The starting design was a 77-residue minibinder that lay against the core-binding (CB) domain-containing protein of Thaumarchaeota archaeon RBG_16_49_8, using its first and fourth helices. All structures here were modelled, and every change in binding is a computer's assessment of those models rather than a measurement.

Target sequence: MEKSVSDFESVQKWKEHLAPRVSHMAVENYLWALGVFCNWAKKNPDELILEMVKSASSEDFKTSSSSRIMAYQLQDRSTTKRSKALIVKALASFYENNRVTIGD

Starting binder sequence: QEMTIEERSEFLNELDEIYDELEEALETGKLTPELLDRALEVLGKYSGIDSSLFEYLKSNPGALVKYFFEYVKKVFN

The predicted pose of the binder on its target:
């Protein structure tokens, strides 16, 4: 599936959060990272967020998202070390940004 | 400018691979023309350097390696 993650409102809000904090190139790479992760998980960004809401206890969102990212790290054999580190960092950012949105 | 997921994956992976090969080559003293050509090709294709800078780097391996390392650092950060 080649649909852009940028088509999702949750991702547009994340981009708005990132824009004053990181370079334009970093934003593009973060969007790429989310796309790679979504393809691996076979879920779109909204489904990733919903998965965490459903599976995490109210106190364990960070632990559950970290576990999901760790599963990717252990299974990923196609990316190099700097690319993998970038994906881990970007996904942590994505989940944290959406934790605040959901955390009511 | 608009890379697909697959195109950007190839780009980022190639940068990381060449970076590590250059580091190892410098440590072992085994810098090859083939590795330098790969680095230059990637810069020419993706970094937006003009033709005069391209030719300078082609003729100046030390400058090419330094430029490539700085480019990769910028891309990943």
């Amino acid at each position: 599936m080649e649909k852009s993650v940028s088509d999702f409102e949750s991702v547009q809000k994340w981009k708005e959060h990132l824009a004053p904090r990181v370079s334009h190139m970093a934003v593009e790479n973060y969007l790429w990272a989310l796309g790679v992760f979504c393809n691996w998980a076979k879920k779109n960004p909204d489904e990733l967020i919903l998965e965490m809401v459903k599976s995490a206890s109210s106190e364990d969102f960070k632990t559950s998202s970290s576990s999901r990212i760790m599963a990717y790290q252990l299974q990923d054999r196609s990316t190099t070390k700097r690319s993998k580190a970038l994906i881990v960092k970007a996904l942590a950012s994505f989940y944290e940004n959406n934790r605040v949105t959901i955390g009511d | 400018q608009e890379m697909t997921i697959e195109e950007r994956s190839e780009f980022l992976n190639e940068l990381d691979e060449i970076y590590d090969e250059l580091e190892e080559a410098l440590e072992t003293g085994k810098l090859t023309p083939e590795l330098l050509d790969r680095a230059l090709e990637v810069l020419g294709k993706y970094s937006g350097i003009d033709s005069s800078l391209f030719e300078y780097l082609k003729s100046n391996p030390g400058a090419l390696v330094k430029y490539f390392f700085e480019y990769v650092k910028k891309v990943f950060n």

On binder helix 1, I5, R8, S9 and L12 gathered around target W32, while N13, D16, E17, Y19 and D20 faced the target stretch from S78 to S83. On helix 4, V75 met target M25 and N29, and F76 rested on target R82 and L86. All substitutions were in the binder, and each trial was compared with the baseline, the best design up to that point.

Trial 1 made S9->T in helix 1, where serine hydrogen-bonded to target W32 and lay against it. The substitution was predicted to boost binding, and it entered the baseline. Threonine kept both interactions, and binder N13 gained contact with target T79. The added methyl group may have made the fit snugger while preserving the hydroxyl.

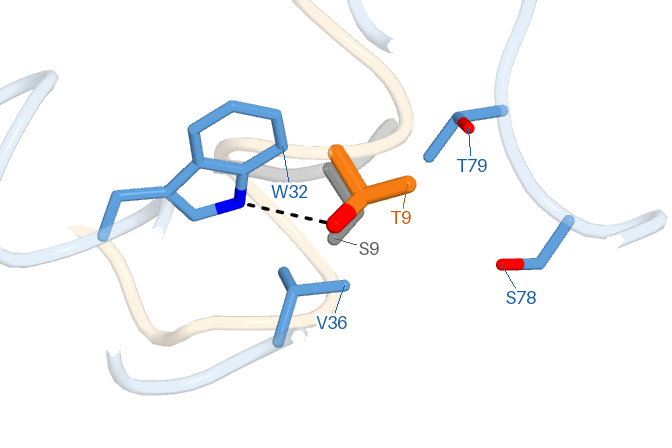
S9->T near target W32, V36, S78 and T79, with the old side chain in gray, the new one in orange and target residues in blue. Dashes in these pictures mark polar contacts in a single prediction; the discussion ignores those that don't recur across predictions.

Trial 2 combined E17->Y and F76->W. E17 had touched target T80, and F76 had nestled against target R82, S83 and L86. The pair was predicted to diminish binding sharply and was dropped. The model could not place the binder reliably. Either larger ring might have crowded the interface, but their effects could not be separated.

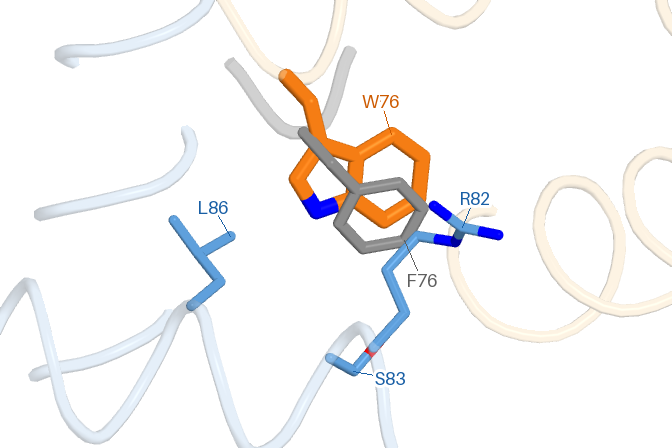
F76->W beside target R82, S83 and L86.

Trial 3 replaced acids with amides through D16->N and E17->Q. Both acids contacted target T80, and D16 also hydrogen-bonded to the backbone of target K81 and R82 and formed a salt bridge with R82. These substitutions were predicted to diminish binding greatly, so the baseline stood. No dependable bound arrangement emerged. Removing negative charge beside a basic patch was a plausible cause, particularly at position 16.

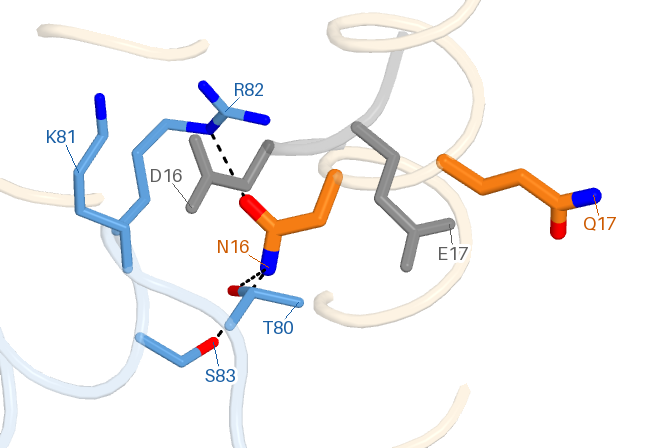
D16->N and E17->Q beside target T80, K81, R82 and S83.

Trial 4 introduced I5->V, K74->F, V75->I and F76->L. I5 had contacted target W32 and G35, K74 had grazed target M25, V75 had met M25 and N29, and F76 had lain on R82, S83 and L86. The set was predicted to diminish binding severely and was discarded. The binder's position became uncertain, perhaps because three adjacent changes reshaped the contact face of helix 4.

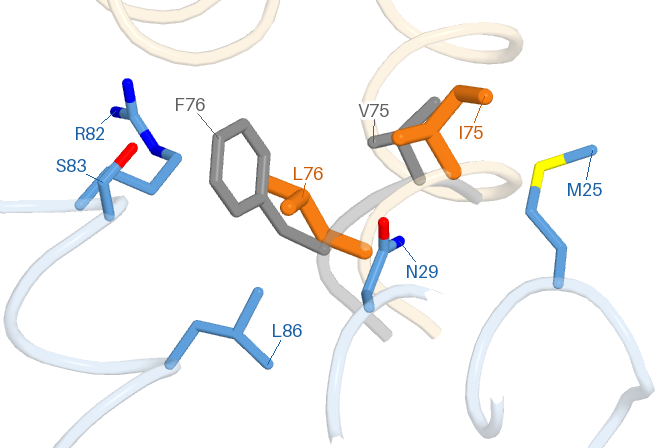
F76->L and V75->I with target M25, N29, R82, S83 and L86.

Trial 5 altered helix 1 with I5->V, L12->Q, E17->R and D20->N. The original residues touched target W32 and G35 (I5), W32 (L12) and T80 (E17), while D20 formed salt bridges with target K81 and R82. Together they were predicted to diminish binding substantially, and none was kept. The complex could not be modelled with confidence. Less hydrophobic cover for W32 and a more positive surface facing K81 and R82 could both have contributed.

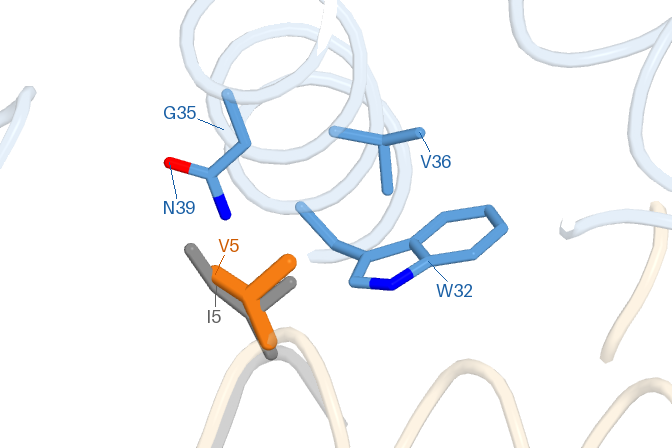
I5->V near target W32, G35, V36 and N39.

Trial 6 tested N13->E. The asparagine had hydrogen-bonded to the backbone of target S78 and T80 and to the side chains of T80 and S83. This change was predicted to diminish binding and was not retained. Glutamate only brushed S78 and T80, and the salt bridges from binder D20 to target K81 and binder E23 to target R82 disappeared. Being longer and unable to donate side-chain hydrogen bonds, it probably fitted this loop poorly.

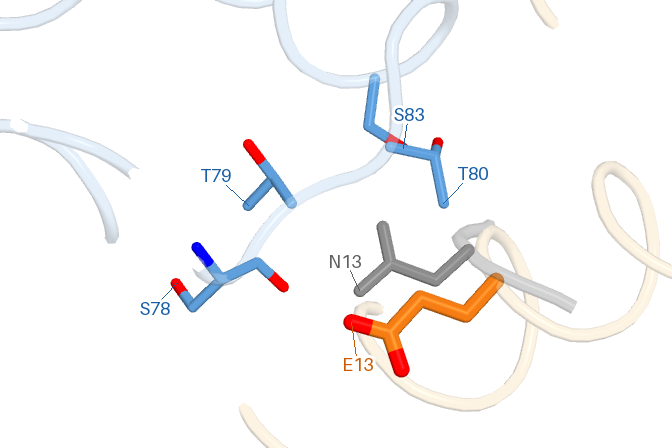
N13->E beside target S78, T79, T80 and S83.

Trial 7 made L12->W at a leucine that leaned on target W32. Tryptophan was predicted to diminish binding strongly, and leucine stayed. No reliable placement of the binder was found, suggesting that the space beside W32 could not accommodate so bulky a ring.

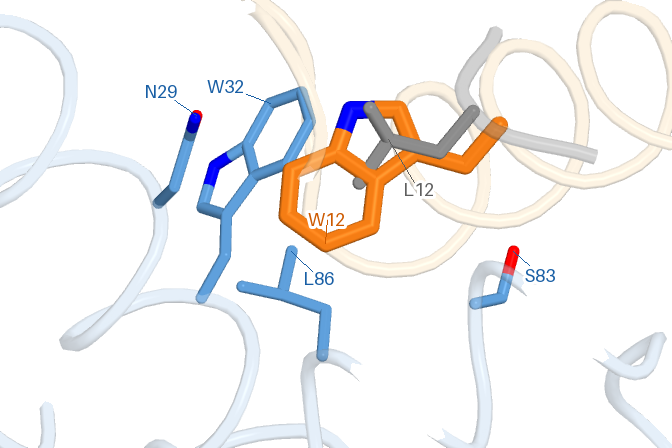
L12->W among target N29, W32, S83 and L86.

Trial 8 made V75->S in helix 4, where valine lay against target M25 and hydrogen-bonded through its backbone to target N29. Serine was predicted to boost binding and was carried forward. It kept the backbone bond but gave up the M25 contact. Binder Y71 now reached M25, binder L12 met N29, and the backbone of binder K74 bonded to target S23. The smaller side chain may have let helix 4 settle closer, offsetting lost contacts from binder R8, N13 and E17 to target E28, S83 and T80, respectively.

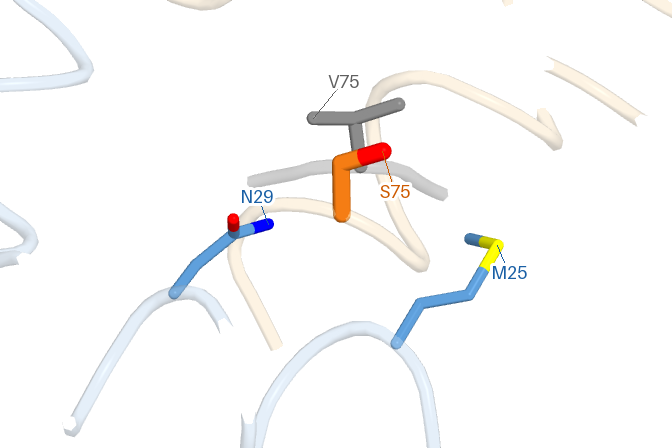
V75->S beside target M25 and N29.

Trial 9 paired S47->G, at a loop position with no persistent target contact, with N77->Q at the C-terminus, where asparagine hydrogen-bonded to target K89. The pair was predicted to boost binding greatly, and both joined the baseline. Q77 lay against target V22, hydrogen-bonded to the side chain and backbone of S23, and bonded through its own backbone to Y30 and K89. G47 stayed clear of the target, and the salt bridge from binder E23 to target R82 was lost. Glutamine's longer reach offered a likely explanation, although neither substitution was tested alone.

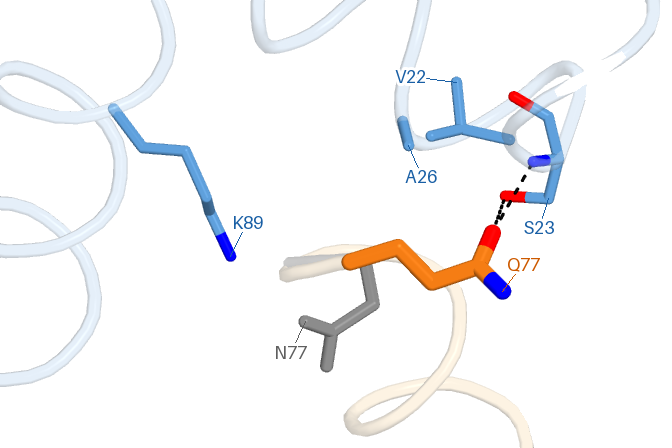
N77->Q with target V22, S23, A26 and K89.

Trial 10 combined E34->D, S51->K and G62->E, at positions lacking stable target contacts, with S75->V, where the serine backbone bonded to target N29. This combination was predicted to diminish binding and was set aside. Valine regained target M25, but the contacts that binder L12, Y71 and K74 had acquired in trial 8 vanished. That reversal fitted a preference for a small residue at 75, though the other substitutions may also have mattered.

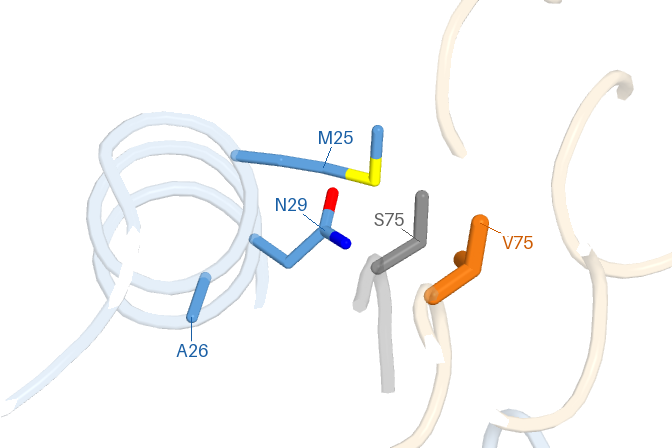
S75->V beside target M25, A26 and N29.

Trial 11 made Q1->S at the N-terminus and Y46->M in helix 2, where neither residue touched the target consistently. The two were predicted to diminish binding, leaving the baseline unchanged. S1 skimmed target E28, M46 made no lasting contact, and binder K74 lost its hold on target S23 and M25. The substituted residues' own contacts did not explain the result.

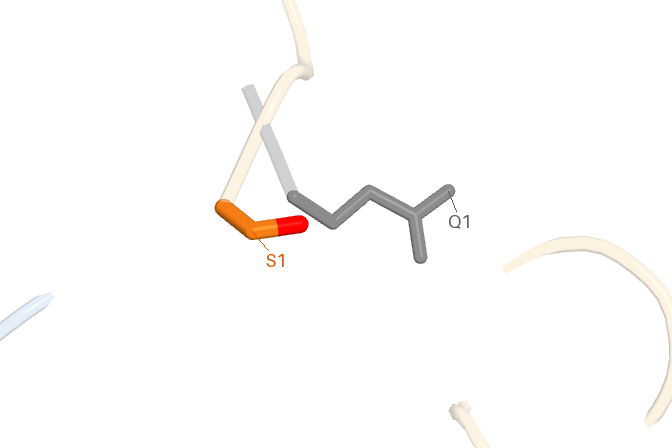
Q1->S, with no target residue near enough to be drawn.

Trial 12 tested Q1->S alone, again replacing a glutamine without steady target contacts. It was predicted to leave binding essentially unchanged and was not adopted. Serine was equally detached. This pointed to Y46->M as the likelier liability in trial 11, possibly through an effect on the binder's own fold.

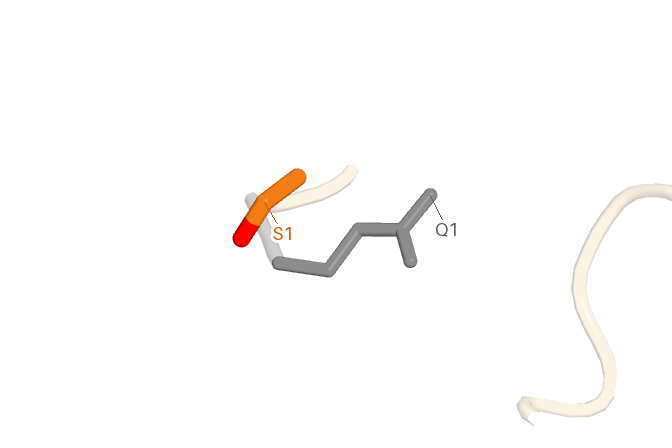
Q1->S on its own, with no target residue within drawing range.

Trial 13 combined Q1->S, E17->I, L36->V and K74->D. Q1 and L36 had no regular target contacts, E17 only grazed target T80, and K74 touched target S23 and M25, bonding to S23 through its backbone. The four were predicted to boost binding and became part of the baseline. I17 packed against T80, D74 retained the backbone bond and the M25 contact, and binder N13 recovered its hydrogen bond to target S83. S1 and V36 stayed off the interface. Isoleucine may have suited the methyl group of T80, but its contribution was not isolated.

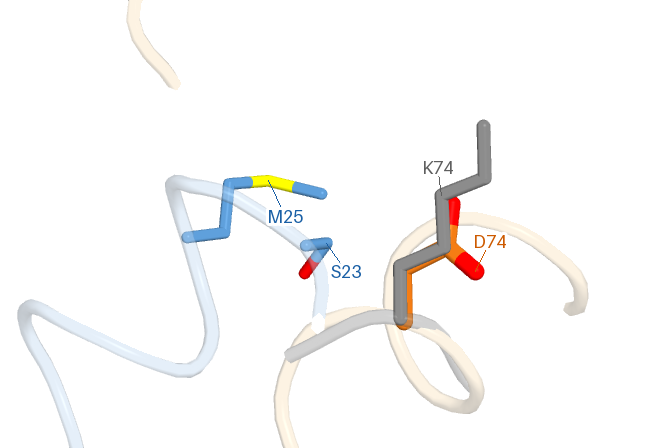
K74->D beside target S23 and M25.

Trial 14 made Y19->E in helix 1, where the tyrosine lay against target R82. Glutamate was predicted to diminish binding markedly and was rejected. It formed a salt bridge with R82, but binder N13 lost a hydrogen bond to target T80, and binder D16 and D20 lost their bonds to target K81. The ring may have held the arginine in a position that supported this surrounding network.

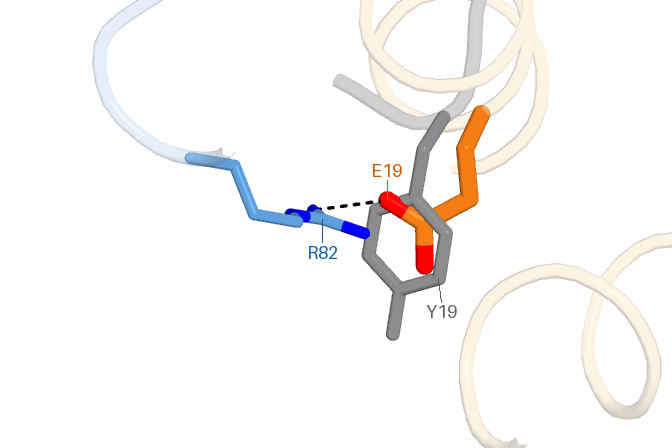
Y19->E beside target R82.

Trial 15 paired N13->Q with F76->L. N13 had engaged target S78, T79, T80 and S83, while F76 contacted target R82, S83 and L86 and bonded through its backbone to K89. The pair was predicted to diminish binding steeply and was not kept. Q13 retained only a bond to the S78 backbone and contact with T80, and L76 touched only R82. Binder D16 also lost its bonds to the target backbone, and I17 left T80. A longer amide and a smaller hydrophobic group may each have loosened the fit.

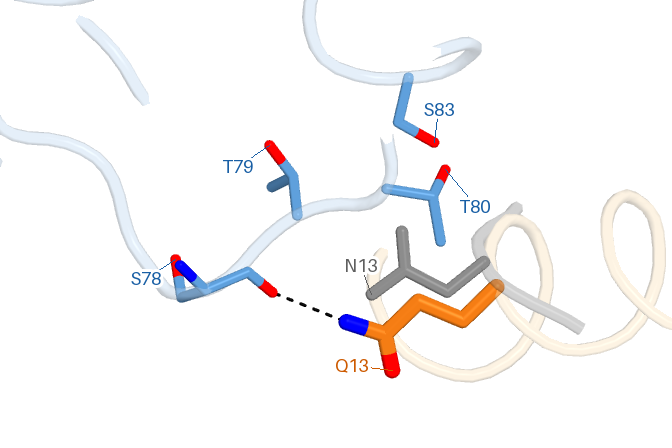
N13->Q beside target S78, T79, T80 and S83.

Trial 16 made F76->H, replacing the phenyl ring that sat on target R82, S83 and L86. Histidine was predicted to diminish binding, so phenylalanine remained. H76 kept R82, L86 and the backbone bond to target K89 but lost S83, while binder N13 lost interactions with target T79, T80 and S83. The smaller, more polar ring probably filled this site less well.

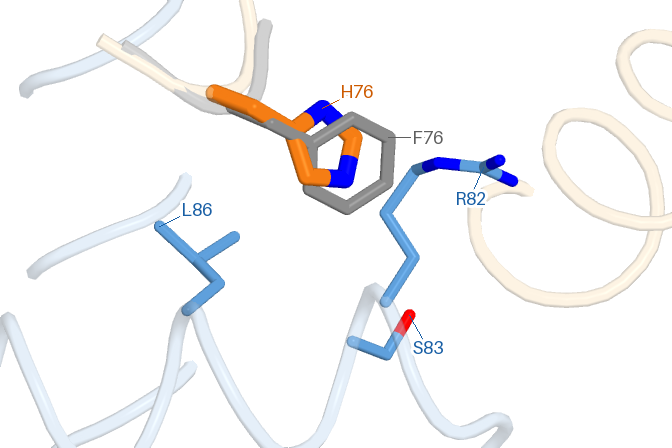
F76->H beside target R82, S83 and L86.

Trial 17 introduced I5->W, L12->E, Y71->N and F76->M. I5 had contacted target W32 and G35, L12 target N29 and W32, Y71 target M25, and F76 the site around R82 and L86. The set was predicted to diminish binding heavily and was discarded. The model found no convincing bound orientation. With hydrophobic contacts altered on both helices, no single cause could be assigned.

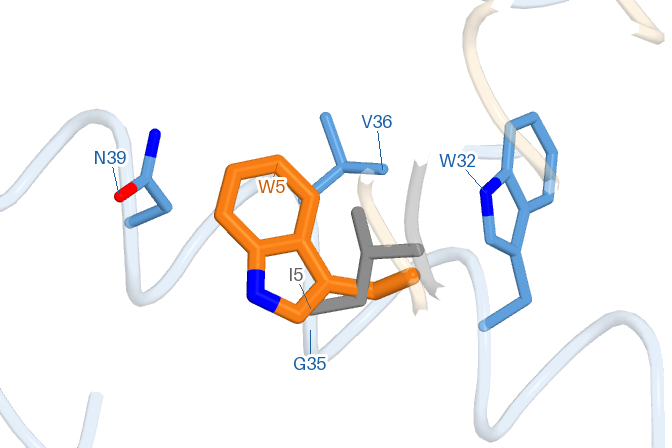
I5->W near target W32, G35, V36 and N39.

The best design overall came from trial 13 and carried Q1->S, S9->T, E17->I, L36->V, S47->G, K74->D, V75->S and N77->Q. Its interface was modelled with confidence, and the substitutions together were predicted to boost binding greatly over the starting design.

Final binder sequence: SEMTIEERTEFLNELDIIYDELEEALETGKLTPELVDRALEVLGKYGGIDSSLFEYLKSNPGALVKYFFEYVKDSFQ

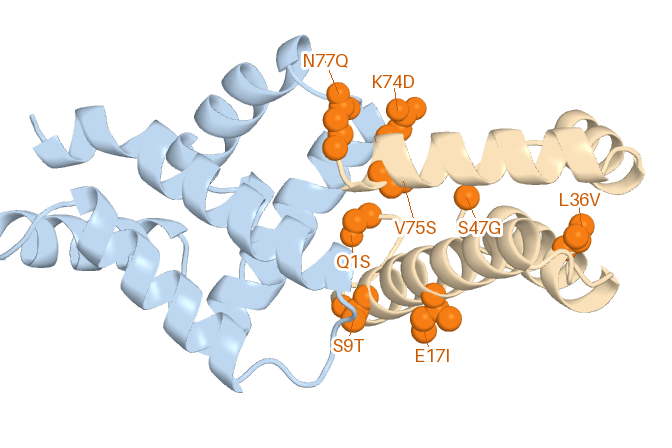
The final complex, with the target in pale blue, the binder in pale orange and side chains that differ from the start as orange spheres.

Around target W32, the predictions favored moderately sized binder side chains: threonine over serine at 9 and leucine over tryptophan at 12, with I5 and R8 retained alongside. At target S78 to S83, they favored a short amide at 13 and an aromatic ring at 19. The acids at 16 and 20 paired with the target's basic residues there, and isoleucine at 17 covered T80, although these positions were changed only in combinations.

At the binder's C-terminal end, the predictions favored a small serine at 75, with Y71 covering target M25, and phenylalanine at 76 against target R82, S83 and L86. Glutamine at 77, reaching target V22 and S23, belonged to the pair with the largest predicted gain. The predictions argued against added bulk at 12, longer side chains at 13, neutralizing the acids facing target K81 and R82, replacing F76, and trading the ring at 19 for a salt bridge.